# Nanobody design against a plasmid maintenance system antidote protein

The starting nanobody lay across a largely helical face of the target, a plasmid maintenance system antidote protein. The structures are computer models, and every binding outcome is a prediction drawn from them rather than a measurement.

Target: MYVKIGDEIAFHPGECLEEFVESCRMTPYQLASKIGMDVDYVQGLIDGSQSVTKEFAKTMADHYGFADDGQFWLNLQETFDKKVGDRDV

Starting design: QVKLQESGGGLVQPGESLTLSCAVSVRLNDNVILGWYRQAPGKQREMVASILRFNLKAYLDSVKGRFTVSRDNTKNTVKLQMNSLKPEDTAIYYCNARVRRGGGKDDYWGQGTQVTVSS

This is the structural model for those sequences.
Amino acid sequence: MYVKIGDEIAFHPGECLEEFVESCRMTPYQLASKIGMDVDYVQGLIDGSQSVTKEFAKTMADHYGFADDGQFWLNLQETFDKKVGDRDV
Amino acid sequence: QVKLQESGGGLVQPGESLTLSCAVSVRLNDNVILGWYRQAPGKQREMVASILRFNLKAYLDSVKGRFTVSRDNTKNTVKLQMNSLKPEDTAIYYCNARVRRGGGKDDYWGQGTQVTVSS
């Protein structure tokens, strides 16, 4: 999911997660099972209704080799939150 | 139409290295997700390494630390550096591009290149 803000686009981390599960030829359910996390949480990340947590980022890094304990996922969430918040200022 | 052409496969001994290369026929940008996949006899095709949006790289657990994926957008190439190869790395390796376009995503595969690791 992403939000358009003028000429800019704010990508929810779920957009990147959806692309990842598609690259692995998995469903969100299969990913949740594989990493031992709640399926409603993982689906919510993809749908944009949930936010990245440190637990999710670390778990993904442990299973798939994302650098820096998955800091990328946390940075995406921070960037999204900032862009969505800034459009009201 | 995106075309992918792999090269660099071959027969090697355990512990040796190979570099796979993939020439991609379209400009590489944030709308193109790239990856290397492999399929061993009797197994399902599996993701080995992927370059996602914002140059995020992910690896199959059994290859992390040994394999490195990279892309060169100026040469429209994707590479897989495979170090410390093991017999269990034996497979056909495929380059993949997933291209985000207006209302959908298009998925393109190369023909595959054989990597064989033997004693």

Numbering runs sequentially along each chain, without an antibody scheme. The binder's CDR2 residues Leu52, Phe54, Leu56 and Ala58 covered a hydrophobic patch formed by target Cys16, Phe20, Phe66, Phe72, Trp73 and Leu76. Binder Arg53 and basic CDR3 residues paired with target Glu19 and Glu22, while the framework met target Ser23, Cys24 and Arg25. This served as the initial working design.

## The acidic helix and its neighbours

The first design combined Arg53→Asp and Lys57→Val. Arg53 had rested on target Phe11 and formed a salt bridge with Glu19, while Lys57 only grazed Gly65 and Phe66. The predicted effect was negative, and no reliable pose emerged. Placing a carboxylate beside Glu19 may have turned attraction into repulsion.

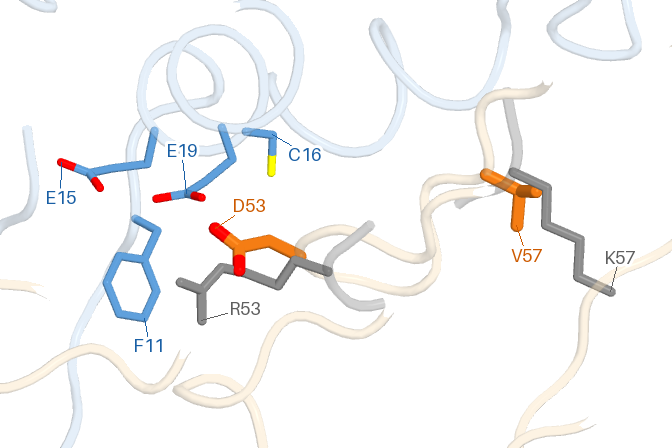
Arg53→Asp and Lys57→Val near target Phe11, Glu15, Cys16 and Glu19, with old side chains gray, new ones orange and target residues blue. Dashes in these pictures mark polar contacts in a single prediction; a bond that most other predictions lack is treated as absent in the text.

Ile33→Val, Tyr59→Glu and Arg98→Lys came next. Ile33 had touched target Glu19, Tyr59 had a backbone hydrogen bond with Tyr64, and Arg98 paired with Glu22 near the like-charged Arg25. The modelled interaction got weaker. Without a dependable pose, the contacts could not explain why.

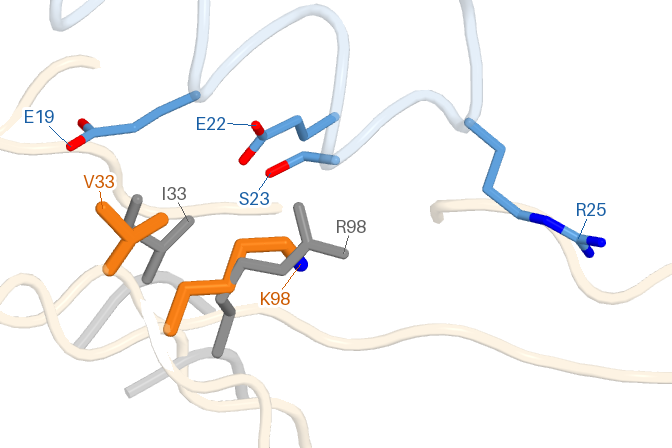
Arg98→Lys and Ile33→Val beside target Glu19, Glu22, Ser23 and Arg25.

Ile33→Arg and Arg53→Lys changed two neighbours of target Glu19, while Phe54→Ile replaced the ring lying against Phe72 and Leu76. The set was predicted to be damaging, and its placement was uncertain. Lysine kept the charge at 53, so charge there was apparently not enough.

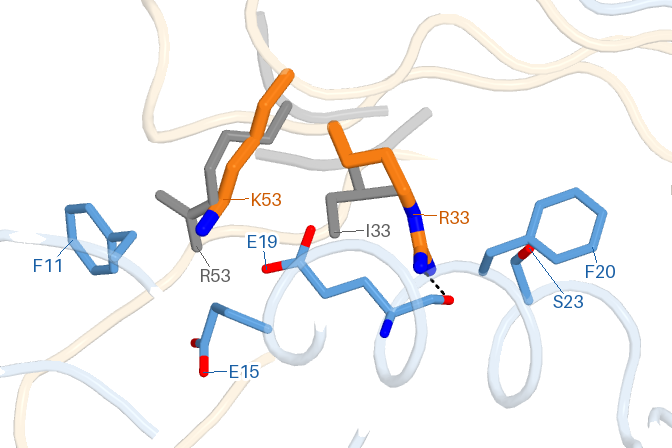
Arg53→Lys and Ile33→Arg with target Phe11, Glu15, Glu19, Phe20 and Ser23.

Another design joined Arg53→Lys to Phe54→Met and Arg98→Gly, altering the partners of target Glu19, Phe72 and Glu22, respectively. Predicted binding weakened, again without a settled pose. Losing both an aromatic ring and a salt-bridging side chain could have contributed.

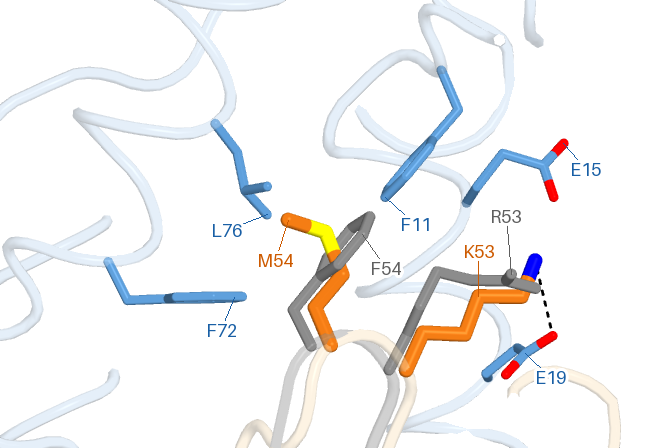
Arg53→Lys and Phe54→Met among target Phe11, Glu15, Glu19, Phe72 and Leu76.

Ser50→His, Tyr59→Met and Asn96→Leu probed the periphery. Ser50 and Asn96 had brushed target Ser23 and Arg25, and Tyr59 held its backbone bond to Tyr64. These mutations were predicted to be tolerated, with no clear gain, and were not kept. In a shifted pose, His50 hydrogen-bonded to Ser23, but binder Tyr37 lost its hold on that residue, and neither Met59 nor Leu96 made lasting contact. Gains and losses probably cancelled.

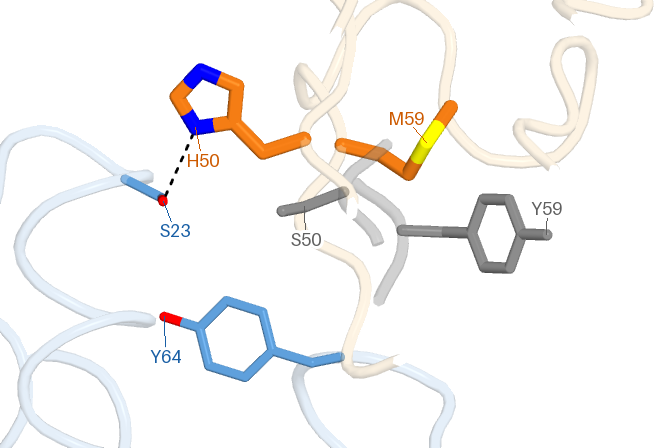
Ser50→His and Tyr59→Met with target Ser23 and Tyr64.

## CDR2 and the hydrophobic patch

Leu52→Pro, Ala58→Gly and Lys105→Gln were tried together. Leu52 had covered target Cys16 and Phe20, Ala58 had met Phe20 and Phe66, and Lys105 had paired with Glu22. The predicted effect was negative. No trustworthy complex formed, perhaps because proline and glycine disturbed CDR2 while reducing its nonpolar surface.

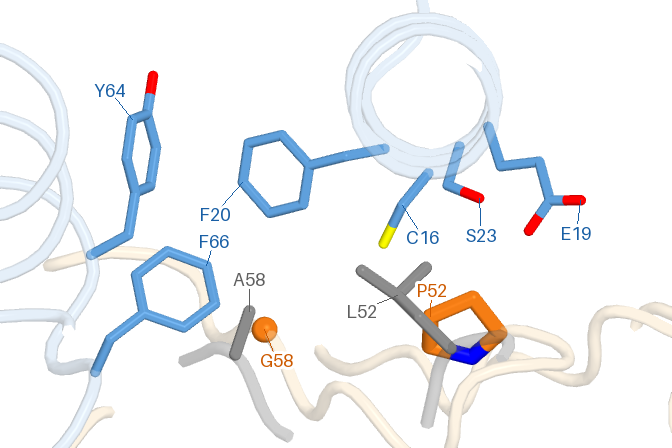
Leu52→Pro and Ala58→Gly facing target Cys16, Phe20, Tyr64 and Phe66.

The next design carried Leu52→Met, Leu56→Tyr and Asn96→Val. The leucines had spanned the patch, with Leu56 against target Phe66, Phe72 and Trp73, while Asn96 had hardly reached Arg25. Modelled binding got weaker and the pose was unresolved, leaving the cause unclear.

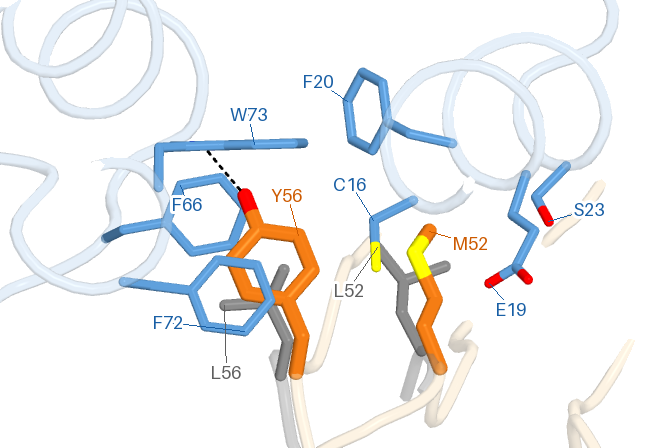
Leu56→Tyr and Leu52→Met against target Cys16, Phe20, Phe66, Phe72 and Trp73.

Ile33→Arg was then paired with Leu56→Trp, changing the contact with target Glu19 and that with Phe66, Phe72 and Trp73. This was predicted to be advantageous and became the working design. Arg33 only skimmed Glu19, whereas Trp56 spread across Cys16, Phe20, Met60, Tyr64, Phe72 and Trp73. The broad indole ring was the likelier contributor, though it was not tested alone.

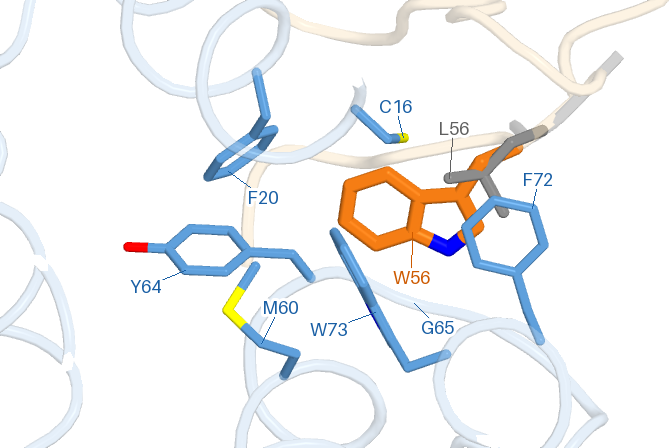
Leu56→Trp amid target Cys16, Phe20, Met60, Tyr64, Phe72 and Trp73.

On that background came Phe54→Tyr, Trp56→Leu and Lys105→Arg. Phe54 had by then been touching target Phe11, Cys16, Phe72 and Leu76, Trp56 filled the patch, and Lys105 paired with Glu22. The modelled interaction became much weaker, with no credible pose. This version of the binder may have depended on the indole's coverage.

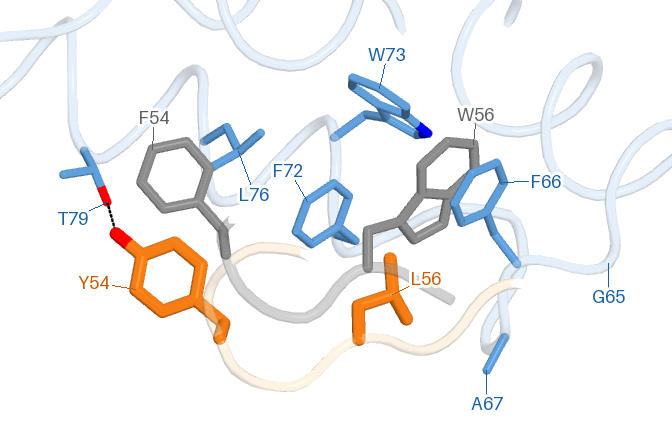
Trp56→Leu and Phe54→Tyr near target Phe66, Phe72, Trp73 and Leu76.

Asn31→Tyr and Arg101→Ser, at positions with no persistent target contact, accompanied another Phe54→Tyr beside target Phe11 and Phe72. The predicted effect was strongly negative. Trp56 was still present, yet no pose held, and the contacts offered no explanation.

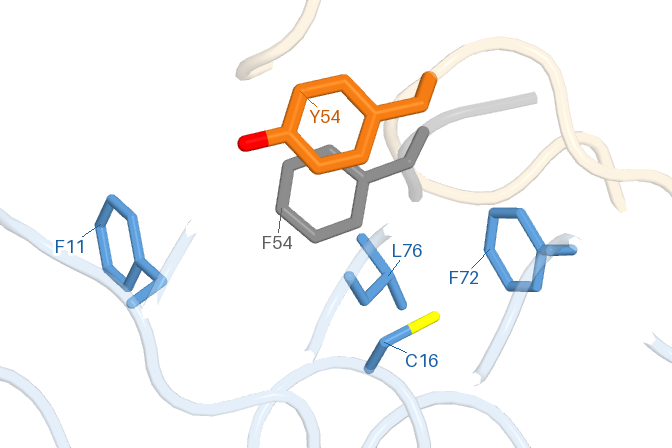
Phe54→Tyr with target Phe11, Cys16, Phe72 and Leu76.

Asn31→Tyr was also combined with Trp56→Leu, changing one unengaged residue and one embedded in the patch. The pair was predicted to be highly damaging and gave no reliable placement. Arg33 and Arg53 remained, and leucine at 56 may have been insufficient in their company.

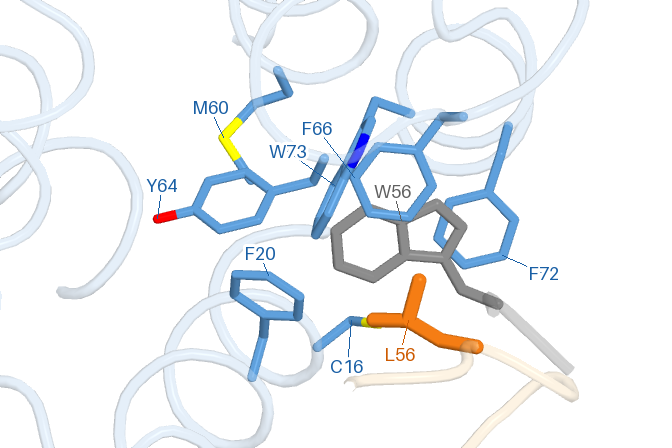
Trp56→Leu beside target Cys16, Phe20, Met60, Tyr64, Phe66, Phe72 and Trp73.

## Between Glu19 and the Phe11 strand

Arg33→Ala, Arg53→Phe and Phe54→Leu followed. Arg33 had grazed target Glu19, Arg53 had held it through a salt bridge and a backbone hydrogen bond, and Phe54 had reached from Phe11 to Leu76. Predicted binding got weaker. Ala33 stayed marginal and Phe53 lay against Phe11, Glu15, Cys16 and Glu19, but Leu54 retained only Leu76. The lost aromatic packing at 54 plausibly outweighed any gain.

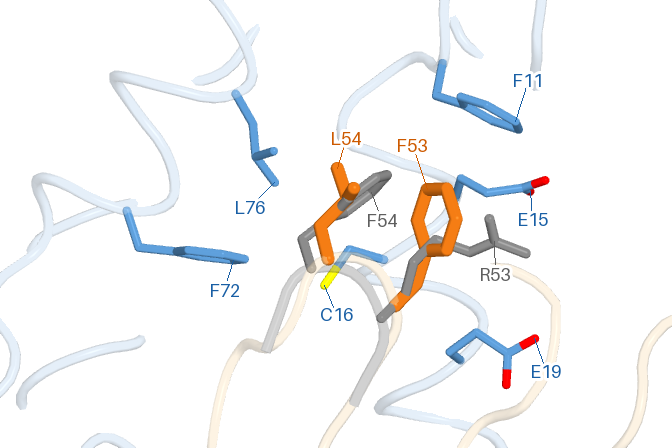
Arg53→Phe and Phe54→Leu among target Phe11, Glu15, Cys16, Glu19, Phe72 and Leu76.

Arg33→Ser and Arg53→Leu replaced the same arginines near target Glu19, while Trp56→Leu removed the indole from the patch. The predicted effect was positive, and this became the working design. The pose shifted: Ser33 hydrogen-bonded to Glu19, and Leu53 nestled against Phe11, Glu15 and Cys16 while keeping the backbone bond to Glu19. Leu56 met Phe20, Phe66 and Phe72, and binder Asn31 reached Phe11. The new seating probably reduced the need for a large residue at 56.

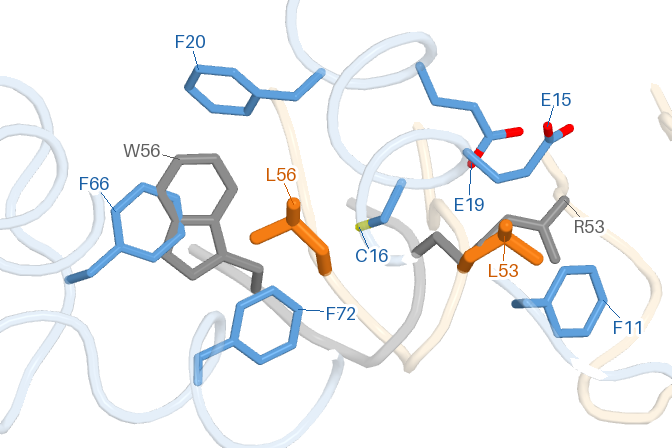
Trp56→Leu and Arg53→Leu with target Phe11, Glu15, Cys16, Glu19, Phe20, Phe66 and Phe72.

The next mutations were Phe54→Tyr, Arg100→His and Lys105→Arg. Phe54 had contacted target Phe11, Phe72 and Leu76. Arg100 had lain against Tyr2 and Phe11 and paired with Glu15 and Glu19, while Lys105 had bonded to Tyr2 and paired with Glu15 and Glu18. The modelled interaction got stronger, and all three were carried forward.

Tyr54 preserved the ring contacts and added a hydrogen bond to the Phe11 backbone. His100 touched Phe11 and hydrogen-bonded to Glu19, Arg105 paired with Glu22, and binder Arg98 gained a salt bridge to Glu19. Since Tyr54 had appeared in weaker designs earlier, any benefit likely depended on the new seating.

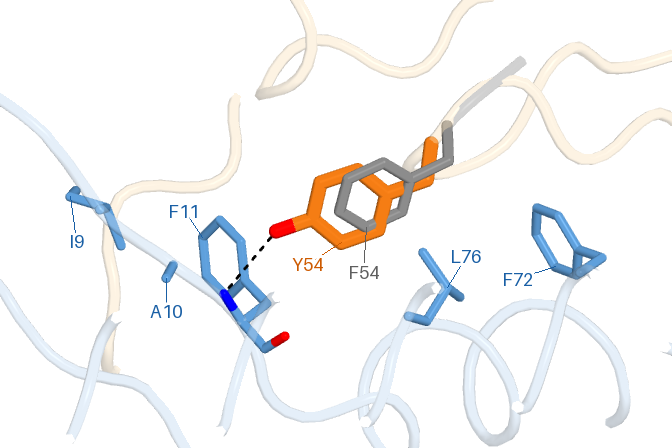
Phe54→Tyr beside target Ile9, Ala10, Phe11, Phe72 and Leu76.

Asn31→Tyr, Leu34→Val and Lys57→Arg were then introduced. Of the old residues, only Asn31 had steady contact, with target Phe11. The combination was predicted to be advantageous and became the working design. Tyr31 lay against Phe11 and hydrogen-bonded to the Ile9 backbone, Val34 stayed clear of the target, and Arg57 brushed Phe20 and Phe66. Tyr31 seemed the likeliest contributor, now that position 31 was within reach of the strand.

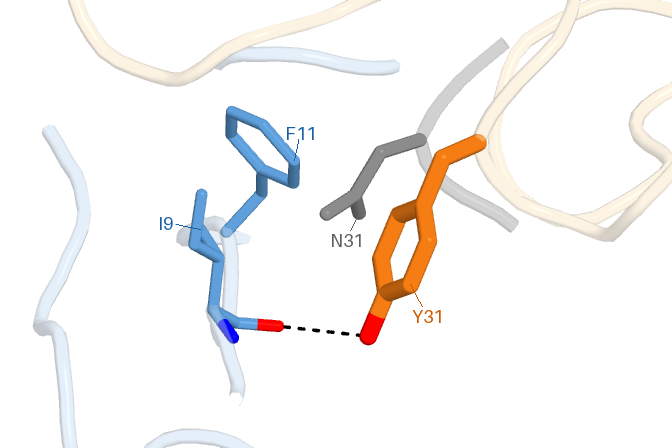
Asn31→Tyr next to target Ile9 and Phe11.

Tyr31→Trp replaced that strand contact, and Arg101→Leu changed a residue only lightly touching target Ile9 and Phe11. The predicted effect was negative. Trp31 still met Phe11 but lost the bond to Ile9, and Leu101 merely grazed Lys4 and Ile9. The missing tyrosine hydroxyl was a plausible cause.

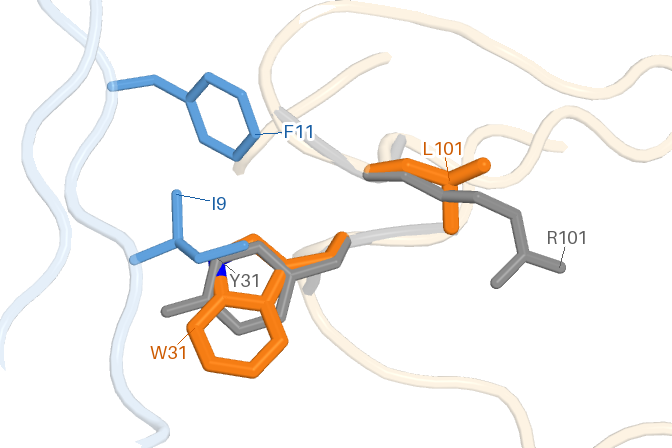
Tyr31→Trp and Arg101→Leu near target Ile9 and Phe11.

## What the target wants

The best design was the one that introduced Tyr31, Val34 and Arg57, and it also carried Ser33, Leu53, Tyr54, His100 and Arg105. It had a confidently modelled interface and was predicted to bind far more strongly than the start.

Final design: QVKLQESGGGLVQPGESLTLSCAVSVRLNDYVSVGWYRQAPGKQREMVASILLYNLRAYLDSVKGRFTVSRDNTKNTVKLQMNSLKPEDTAIYYCNARVHRGGGRDDYWGQGTQVTVSS

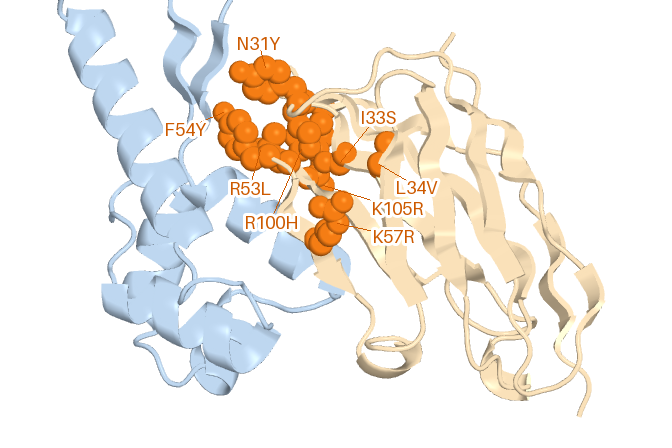
The final complex, with the target pale blue, the binder pale orange and side chains differing from the start as orange spheres.

The predictions favored a nonpolar CDR2 core, with binder Leu52, Leu53, Leu56 and Ala58 covering the surface around target Cys16, Phe20, Phe66, Phe72 and Trp73. They favored tyrosines at binder 31 and 54, whose rings met target Phe11 while their hydroxyls could reach the strand backbone. Target Glu19 suited hydrogen-bonding partners at binder 33 and 100 and an arginine at 98, while Glu22 suited an arginine at 105. At the rim, binder Gln44 and Asp61 supplied polar contacts to target Arg25 and Lys34.

Designs with aspartate or lysine at 53, a nonaromatic residue at 54, proline or methionine at 52, a replaced Arg98 or tryptophan at 31 were all predicted to be weaker, although each carried other mutations too. Context also mattered: the predictions favored Tyr31, Tyr54 and the return to Leu56 only when Ser33 and Leu53 were present, so these residues are best carried as a set.